Q: The target is an FeS cluster biogenesis domain-containing protein from Lactobacillales: MDLHITPTAAARFPEGHDLYILTSNDGSNQFSSAAGCCMIGERFLITPIDEPLDPYNELVSSNQFTFFTSTYDQMFLTGHLILDVHPTSGTLILKNESGYLDTNLLLESSPQLKQTNA

The starting binder is a nanobody: QVQLVESGGGVVQPGRSLRLSCAASGSTSNIFTMGWYRQAPGKQRELVASIRPSNGGTNYADSVKGRFTISRDNSKNTMYLQMNSLKPEDTAVYYCYALAYELDYSGKKKLKRYWGQGTQVTVSS

Co-folded model of the target and the binder:
């Protein structure tokens, strides 16, 4: 699996970051919550990181930035991925050879932990 | 596989300096990040400083900014931590670490974390 980021999508990325995680927005990780699970949009998120962290140890070959994902996320992220901006809605979209994977992908401007241990 | 060996720890008075070294051996061409963590008694291990070999980019914990400097000699696969203006709160075991690319069973690239044995730094009068 690899990732191509269009120039318009790349312009949405925050300044000062070159490392990113691409992961599910399903509450299975520290960056998401279960409250948004199973929505048609917002199925995935991209968040910047300062240093790689577990379980995001798998490199995603990309044309820009350095992306990591997990073995779990690769169950849902397959094929040749394209991250683009929808021409009408202006949302970030993620697609592959089979169609849309996400019609409103969330791009964080900084790391935001959604699940805190009690 | 990457092997890491730290050296340069010791006992020093407050305000003095120490220089830690970390020699890397094995599959060192695949190192993505190298750096130092420290762990004081009863505390969690914390990042001190890191360096990315590909571009020389550095990252420092706020508590050491301006006092500590990380550097690397690519020809020797050796990383250094210059620790100036040492304080009693810098007392800890310092661990060298590396993140290196490795192929998994399916042939995909993954990052794996490696640790040194640790070196004690004690700052006391």
């Amino acid at each position: 699996m690899d990732l191509h980021i269009t120039p318009t999508a790349a312009a949405r990325f925050p300044e000062g970051h070159d490392l990113y995680i691409l992961t599910s927005n399903d509450g299975s990780n520290q960056f998401s919550s279960a409250a948004g699970c199973c929505m048609i949009g917002e199925r995935f998120l991209i968040t910047p990181i300062d240093e790689p962290l577990d379980p995001y140890n798998e490199l995603v070959s990309s044309n820009q930035f350095t992306f990591f994902t997990s073995t779990y996320d690769q169950m849902f992220l397959t094929g040749h991925l394209i991250l683009d901006v929808h021409p009408t809605s202006g949302t970030l979209i993620l697609k592959n050879e089979s169609g849309y994977l996400d019609t409103n992908l969330l791009l964080e401007s900084s790391p935001q932990l959604k699940q805190t241990n009690a | 596989q990457v092997q890491l060996v730290e050296s340069g720890g010791g006992v020093v008075q407050p305000g003095r300096s120490l220089r830690l070294s970390c020699a890397a051996s094995g599959s060192t061409s695949n190192i993505f990040t190298m750096g130092w963590y420290r762990q004081a008694p009863g505390k969690q291990r914390e990042l001190v400083a890191s360096i990315r070999p590909s571009n020389g980019g550095t990252n420092y914990a706020d508590s050491v900014k301006g006092r500590f400097t990380i550097s690397r000699d690519n020809s020797k696969n050796t990383m250094y931590l210059q620790m100036n203006s040492l304080k009693p709160e810098d007392t800890a075991v310092y661990y060298c670490y590396a993140l290196a690319y490795e192929l998994d069973y399916s042939g995909k690239k993954k990052l794996k974390r490696y640790w040194g044995q640790g070196t004690q730094v004690t700052v006391s009068s």

How does it sit?

A: The structures and binding effects here are all computed predictions, not laboratory measurements. Numbering runs sequentially along each chain, without an antibody scheme.

The binder's Phe32, in CDR1, rests against target Leu19, Pro52 and Phe68. In CDR2, Arg52 forms a salt bridge with target Asp18 and leans on Leu19. In CDR3, Tyr97 hydrogen-bonds to target Glu51, Lys110 pairs with target Glu58, and Leu111 lies against target Pro52, Asn57 and Phe68.

Q: With the binder's leucine 111 to glutamate, is binding tightened or loosened?

A: Loosened, the prediction says, so leucine stays. Besides its side-chain contacts, Leu111 makes a backbone hydrogen bond with target Asn57. The glutamate variant cannot be placed reliably, probably because a charge suits that largely nonpolar patch poorly.

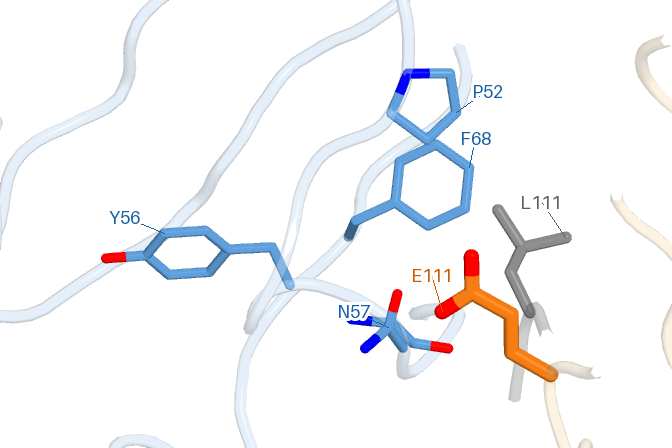
Leucine 111 to glutamate, laid onto the earlier pose near target Pro52, Asn57 and Phe68, with the old side chain gray, the new one orange and target residues blue. In every panel, a dashed line is a polar contact in that particular model; only those that persist from model to model count as bonds in the text.

Q: Glycine 57 to lysine, in CDR2: gain, loss or wash?

A: A predicted gain, and it carries forward. Glycine has no lasting contact, whereas lysine reaches target Asp18 and forms a salt bridge, plausibly reinforcing the binder's Arg52.

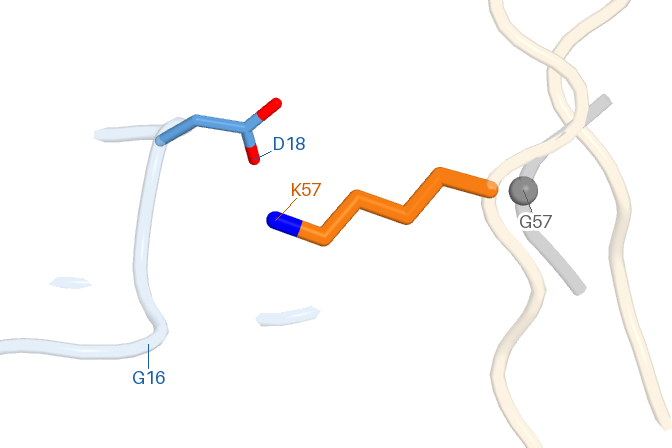
Glycine 57 to lysine, with target Gly16 and Asp18.

Q: Relative to the best design so far, does threonine 33 to serine with lysine 110 to arginine bind tighter or looser?

A: Much tighter in the model, and both edits stay. In CDR1, threonine only grazes target Glu51 and Pro52, while serine hydrogen-bonds to Glu51. Arg110 keeps lysine's contact and salt bridge with target Glu58, and the binder's Arg113 gains contacts with target Leu53 and Asn57. Neither edit can be credited alone.

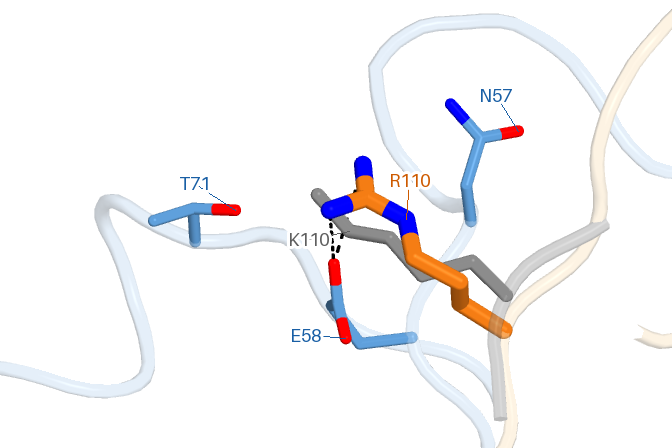
Lysine 110 to arginine, with target Asn57, Glu58 and Thr71.

Q: Would you keep or drop aspartate 104 to asparagine with leucine 111 to tyrosine?

A: Drop them; predicted binding suffers badly, and no dependable pose emerges. Removing CDR3's negative charge near target Glu58 looks sensible, but tyrosine may be too bulky for leucine's place against target Pro52 and Phe68. The effects cannot be separated.

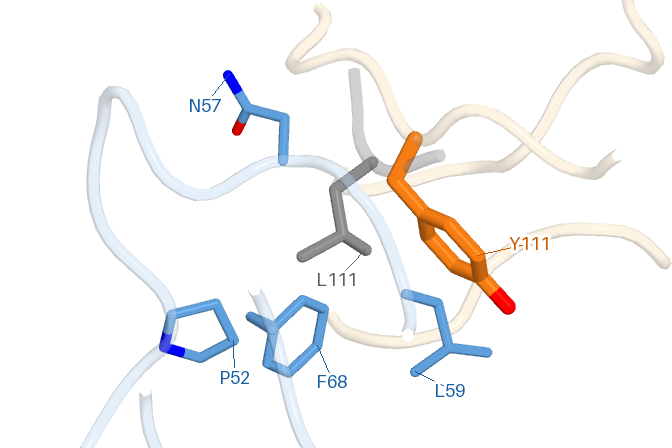
Leucine 111 to tyrosine, with target Pro52, Asn57, Leu59 and Phe68.

Q: Is arginine 52 to serine likely to harm binding?

A: Yes, severely by prediction, so arginine stays. The model cannot settle on a placement. Serine is presumably too short to reach target Leu19, and it has no charge to offer Asp18.

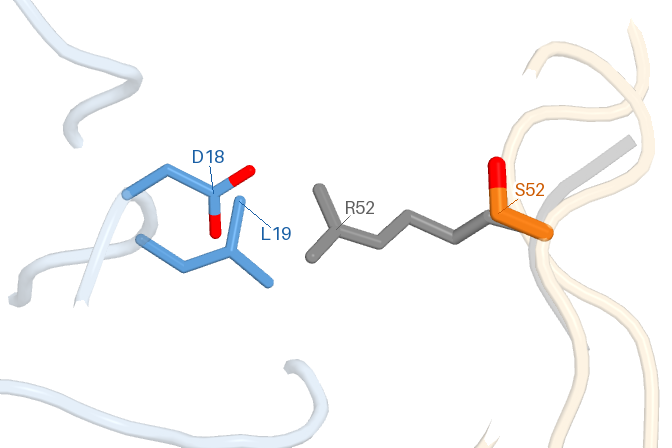
Arginine 52 to serine, laid onto the earlier pose beside target Asp18 and Leu19.

Q: How is binding affected by arginine 52 to leucine with arginine 110 to tyrosine?

A: Very negatively in the model, with no trustworthy pose, so both are dropped. Neither replacement can form a salt bridge, which likely matters opposite target Asp18 and Glu58, though each edit's share is unknown.

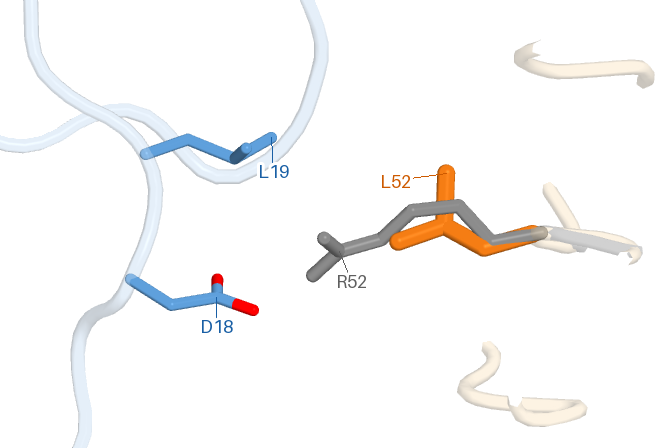
Arginine 52 to leucine, laid onto the earlier pose beside target Asp18 and Leu19.

Q: Does lysine 109 to phenylalanine, in CDR3, tighten or loosen binding?

A: It is predicted to loosen it greatly, so lysine stays. The backbone hydrogen bond with target Leu59 survives, but lysine's snug contact with that residue goes. That change alone hardly explains so large a loss.

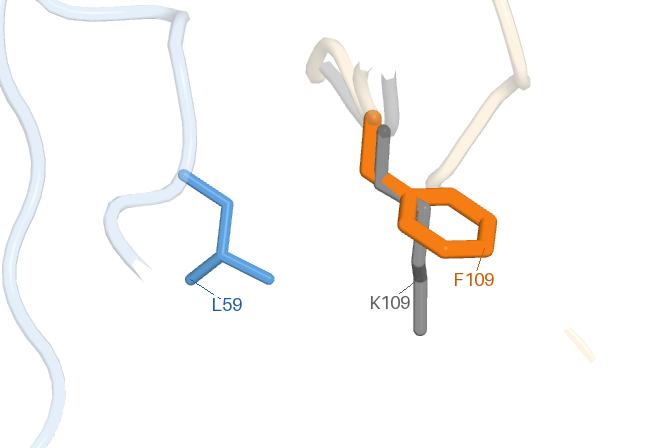
Lysine 109 to phenylalanine, with target Leu59.

Q: Gain, loss or wash for leucine 111 to serine?

A: A large predicted loss, also discarded. No reliable pose remains. Small, polar serine probably cannot cover target Pro52 and Phe68 as leucine does.

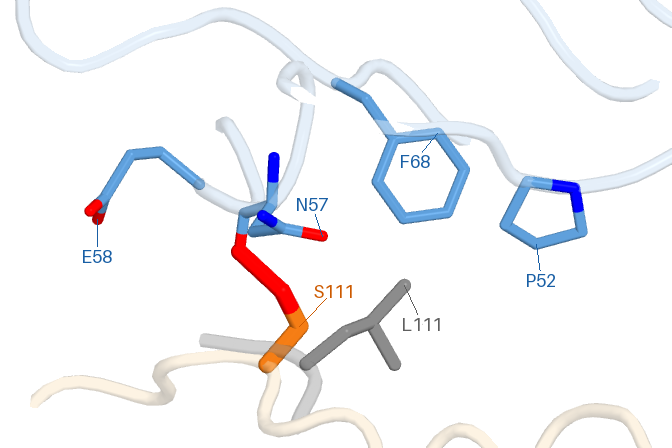
Leucine 111 to serine, with target Pro52, Asn57, Glu58 and Phe68.

Q: Is the variant with leucine 99 to aspartate and tyrosine 101 to leucine, both in CDR3, tighter or looser?

A: Neither; predicted affinity roughly matches the best design so far, which stands. Asp99 nearly loses leucine's contact with target Pro52, while Leu101 keeps target Leu59 and adds Phe68. The binder's Ser33 and Tyr97 lose their hydrogen bonds to target Glu51, but CDR2 gains bonds to target Asp18 and Gly16. These changes may offset each other.

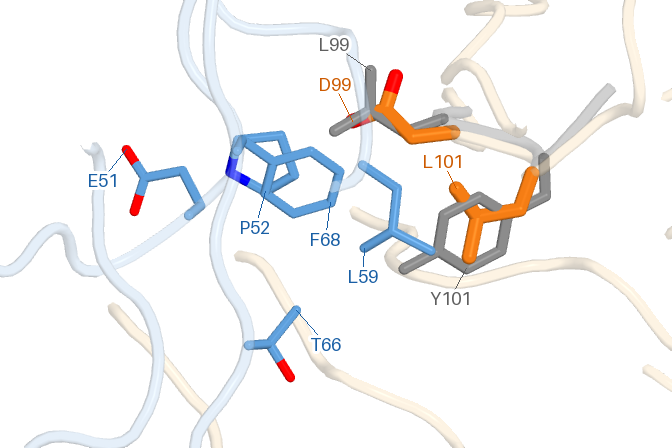
Leucine 99 to aspartate and tyrosine 101 to leucine, with target Glu51, Pro52, Leu59 and Phe68.

Q: Would you keep leucine 99 to asparagine?

A: Keep it; predicted binding improves. Asparagine preserves the contact with target Pro52 and adds a hydrogen bond to Glu51, which its amide can donate and a charged aspartate cannot. The binder's Ser50 also settles against Glu51, although Arg113 loses its bond to the backbone of target Pro52.

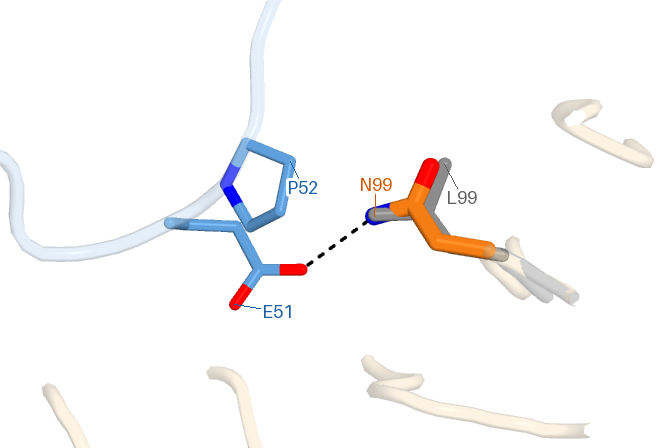
Leucine 99 to asparagine, with target Glu51 and Pro52.

Q: On this updated design, is arginine 52 to serine likely to be harmful?

A: Yes, again heavily by prediction, and it is dropped. The binder shifts, and serine makes no steady contact in place of those with target Asp18 and Leu19. Arginine appears to help fix the whole orientation.

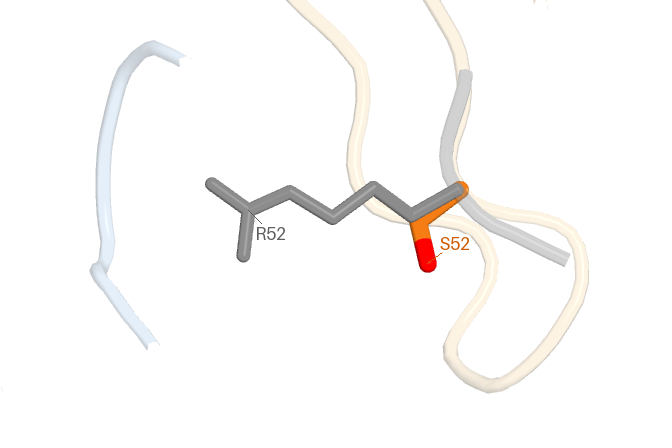
Arginine 52 to serine, with the old binder laid onto the new pose and no target residue close enough to draw.

Q: What does proline 53 to isoleucine, in CDR2, do to binding?

A: Very little in the model, so proline stays. Neither side chain holds a contact with the target. Nearby, the binder's Asn55 gains a hydrogen bond to target Asp18, and Lys57 one to the Gly16 backbone, without evident benefit.

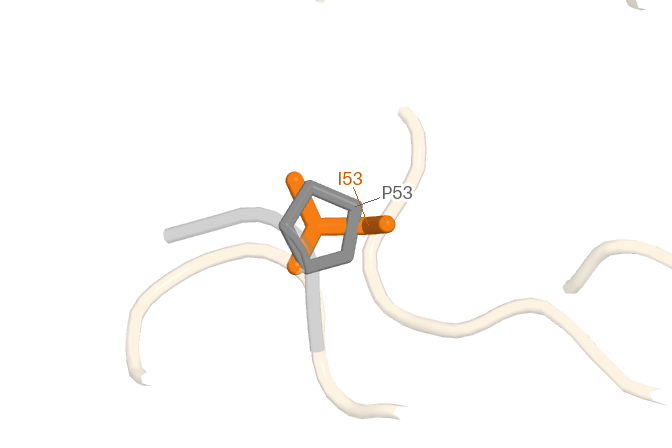
Proline 53 to isoleucine, with no target residue close enough to draw.

Q: With serine 50 to arginine, also in CDR2, is binding tightened or loosened?

A: Sharply loosened, the model suggests, so serine stays. Serine hydrogen-bonds to target Glu51. Arginine touches Glu51 and bonds to the backbone of target Asp50, but forms no salt bridge, and the binder's Ser33 loses its bond to Glu51. A long side chain probably disturbs this polar cluster despite its complementary charge.

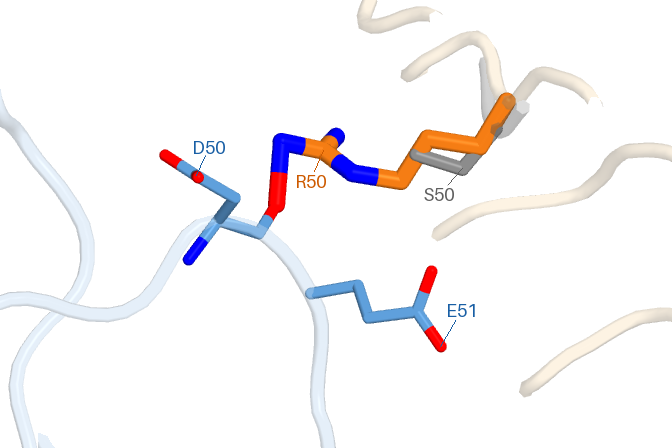
Serine 50 to arginine, with target Asp50 and Glu51.

Q: Leucine 111 to phenylalanine: gain, loss or wash?

A: A large computed loss, so leucine remains. The ring keeps target Asn57 and Phe68 but trades Pro52 for Leu59, which the binder's Tyr101 stops touching. Shape seems to matter here as well as hydrophobicity.

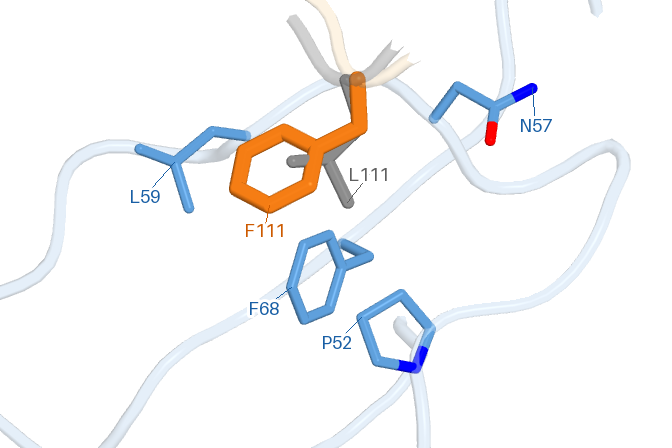
Leucine 111 to phenylalanine, with target Pro52, Asn57, Leu59 and Phe68.

Q: Tighter or looser with tyrosine 101 to valine and leucine 111 to threonine?

A: Far looser by prediction; neither is kept. Tyr101 lies against target Leu59 and Phe68, whereas valine only brushes Leu59. Thr111 adds a hydrogen bond to target Asn57 but loses Pro52, and the binder's Arg113 loses target Leu53 and Asp54. The other variants at 111 make threonine the likelier cause, though it is not isolated.

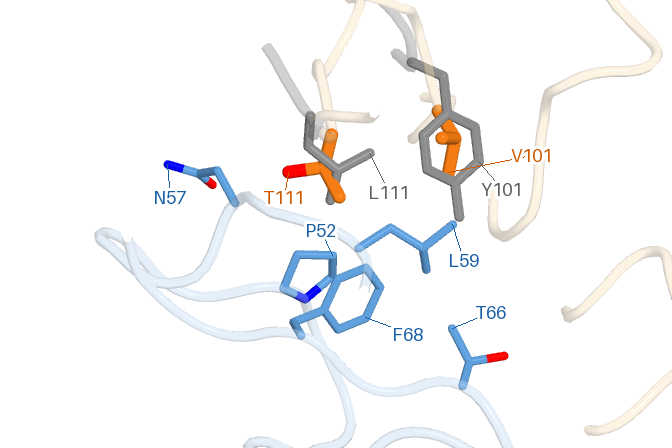
Tyrosine 101 to valine and leucine 111 to threonine, with target Pro52, Asn57, Leu59 and Phe68.

Q: Keep or drop arginine 52 to tyrosine with arginine 113 to lysine?

A: Drop them; modelled binding falls steeply. Tyr52 retains target Leu19 and bonds to the Asp50 backbone, but gives up the Asp18 salt bridge. Arg113 touches target Leu53, pairs with Asp54 and hydrogen-bonds to Asn57, while lysine merely skims Pro52 and Asp54. Either edit could account for the fall.

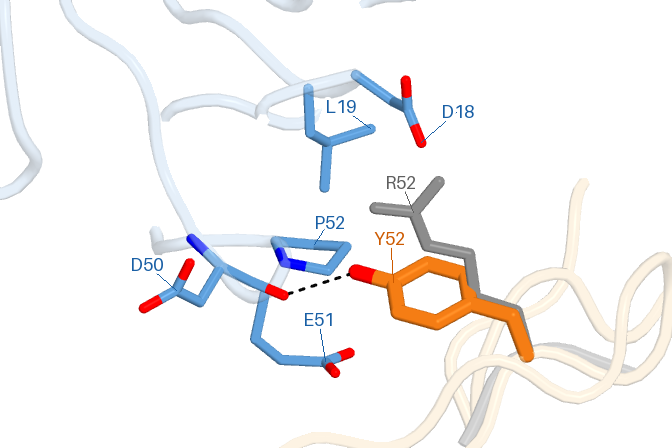
Arginine 52 to tyrosine, with target Asp18, Leu19 and Asp50.

Q: Is tyrosine 101 to arginine likely to hurt binding?

A: No, it is predicted to be about neutral, and tyrosine stays. Arginine loses target Phe68 and scarcely reaches Leu59, while the binder's Arg110 gains contact with target Asn57 and Leu111 loses some. The ring at 101 seems dispensable.

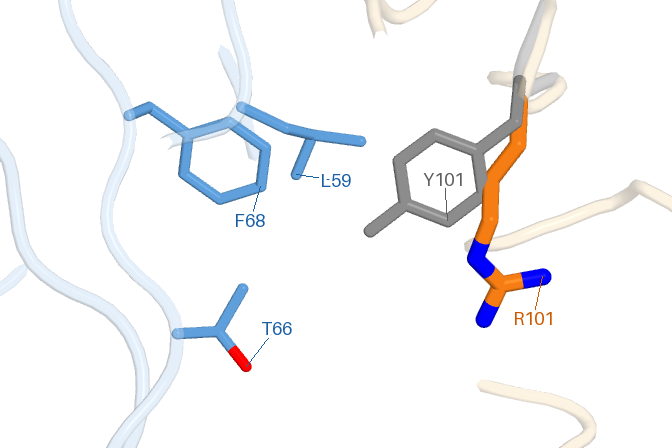
Tyrosine 101 to arginine, with target Leu59, Thr66 and Phe68.

Q: How does binding respond to serine 33 to tyrosine with arginine 113 to glutamine?

A: Very poorly in the prediction, with no dependable placement, so both are dropped. Tyrosine may crowd target Glu51, where serine hydrogen-bonds, and glutamine cannot form the salt bridge with target Asp54. Their contributions cannot be told apart.

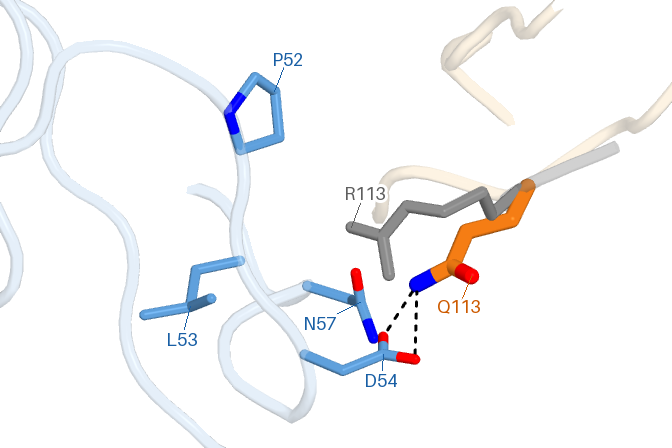
Arginine 113 to glutamine, with target Pro52, Leu53, Asp54 and Asn57.

Q: Which design comes out best overall?

A: The one carrying threonine 33 to serine, glycine 57 to lysine, leucine 99 to asparagine and lysine 110 to arginine. It is predicted to bind far better than the start, with a confidently modelled interface: QVQLVESGGGVVQPGRSLRLSCAASGSTSNIFSMGWYRQAPGKQRELVASIRPSNGKTNYADSVKGRFTISRDNSKNTMYLQMNSLKPEDTAVYYCYANAYELDYSGKKRLKRYWGQGTQVTVSS

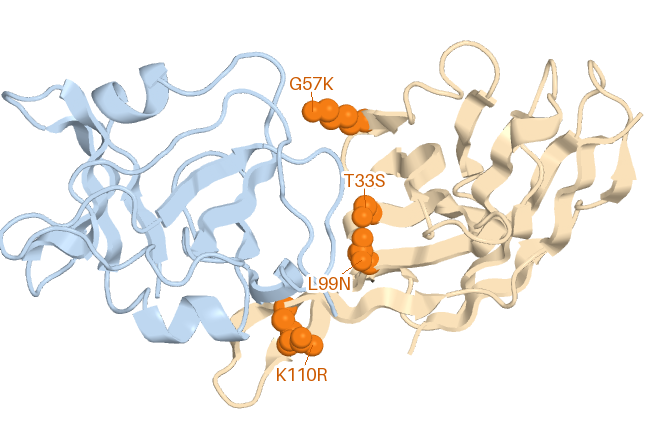
The final complex, with the target pale blue, the binder pale orange and side chains that differ from the start as orange spheres.

Q: What does this target want from a binder?

A: The predictions favor positive side chains facing its acidic residues: binder Arg52 and Lys57 at target Asp18, Arg110 at Glu58, and Arg113 at Asp54. The evidence for 110 and 113 comes only from paired edits. Target Glu51 instead seems to prefer neutral hydrogen-bond donors, supplied by binder Ser33, Ser50, Tyr97 and Asn99.

The nonpolar patch around target Pro52 and Phe68 is covered by binder Phe32 and Leu111, and leucine beats every alternative tried at 111. Binder positions 53 and 101 look more tolerant. The predictions argue against replacing Arg52, putting a ring or a polar group at 111, introducing phenylalanine at 109, or crowding target Glu51 with a long side chain at 50.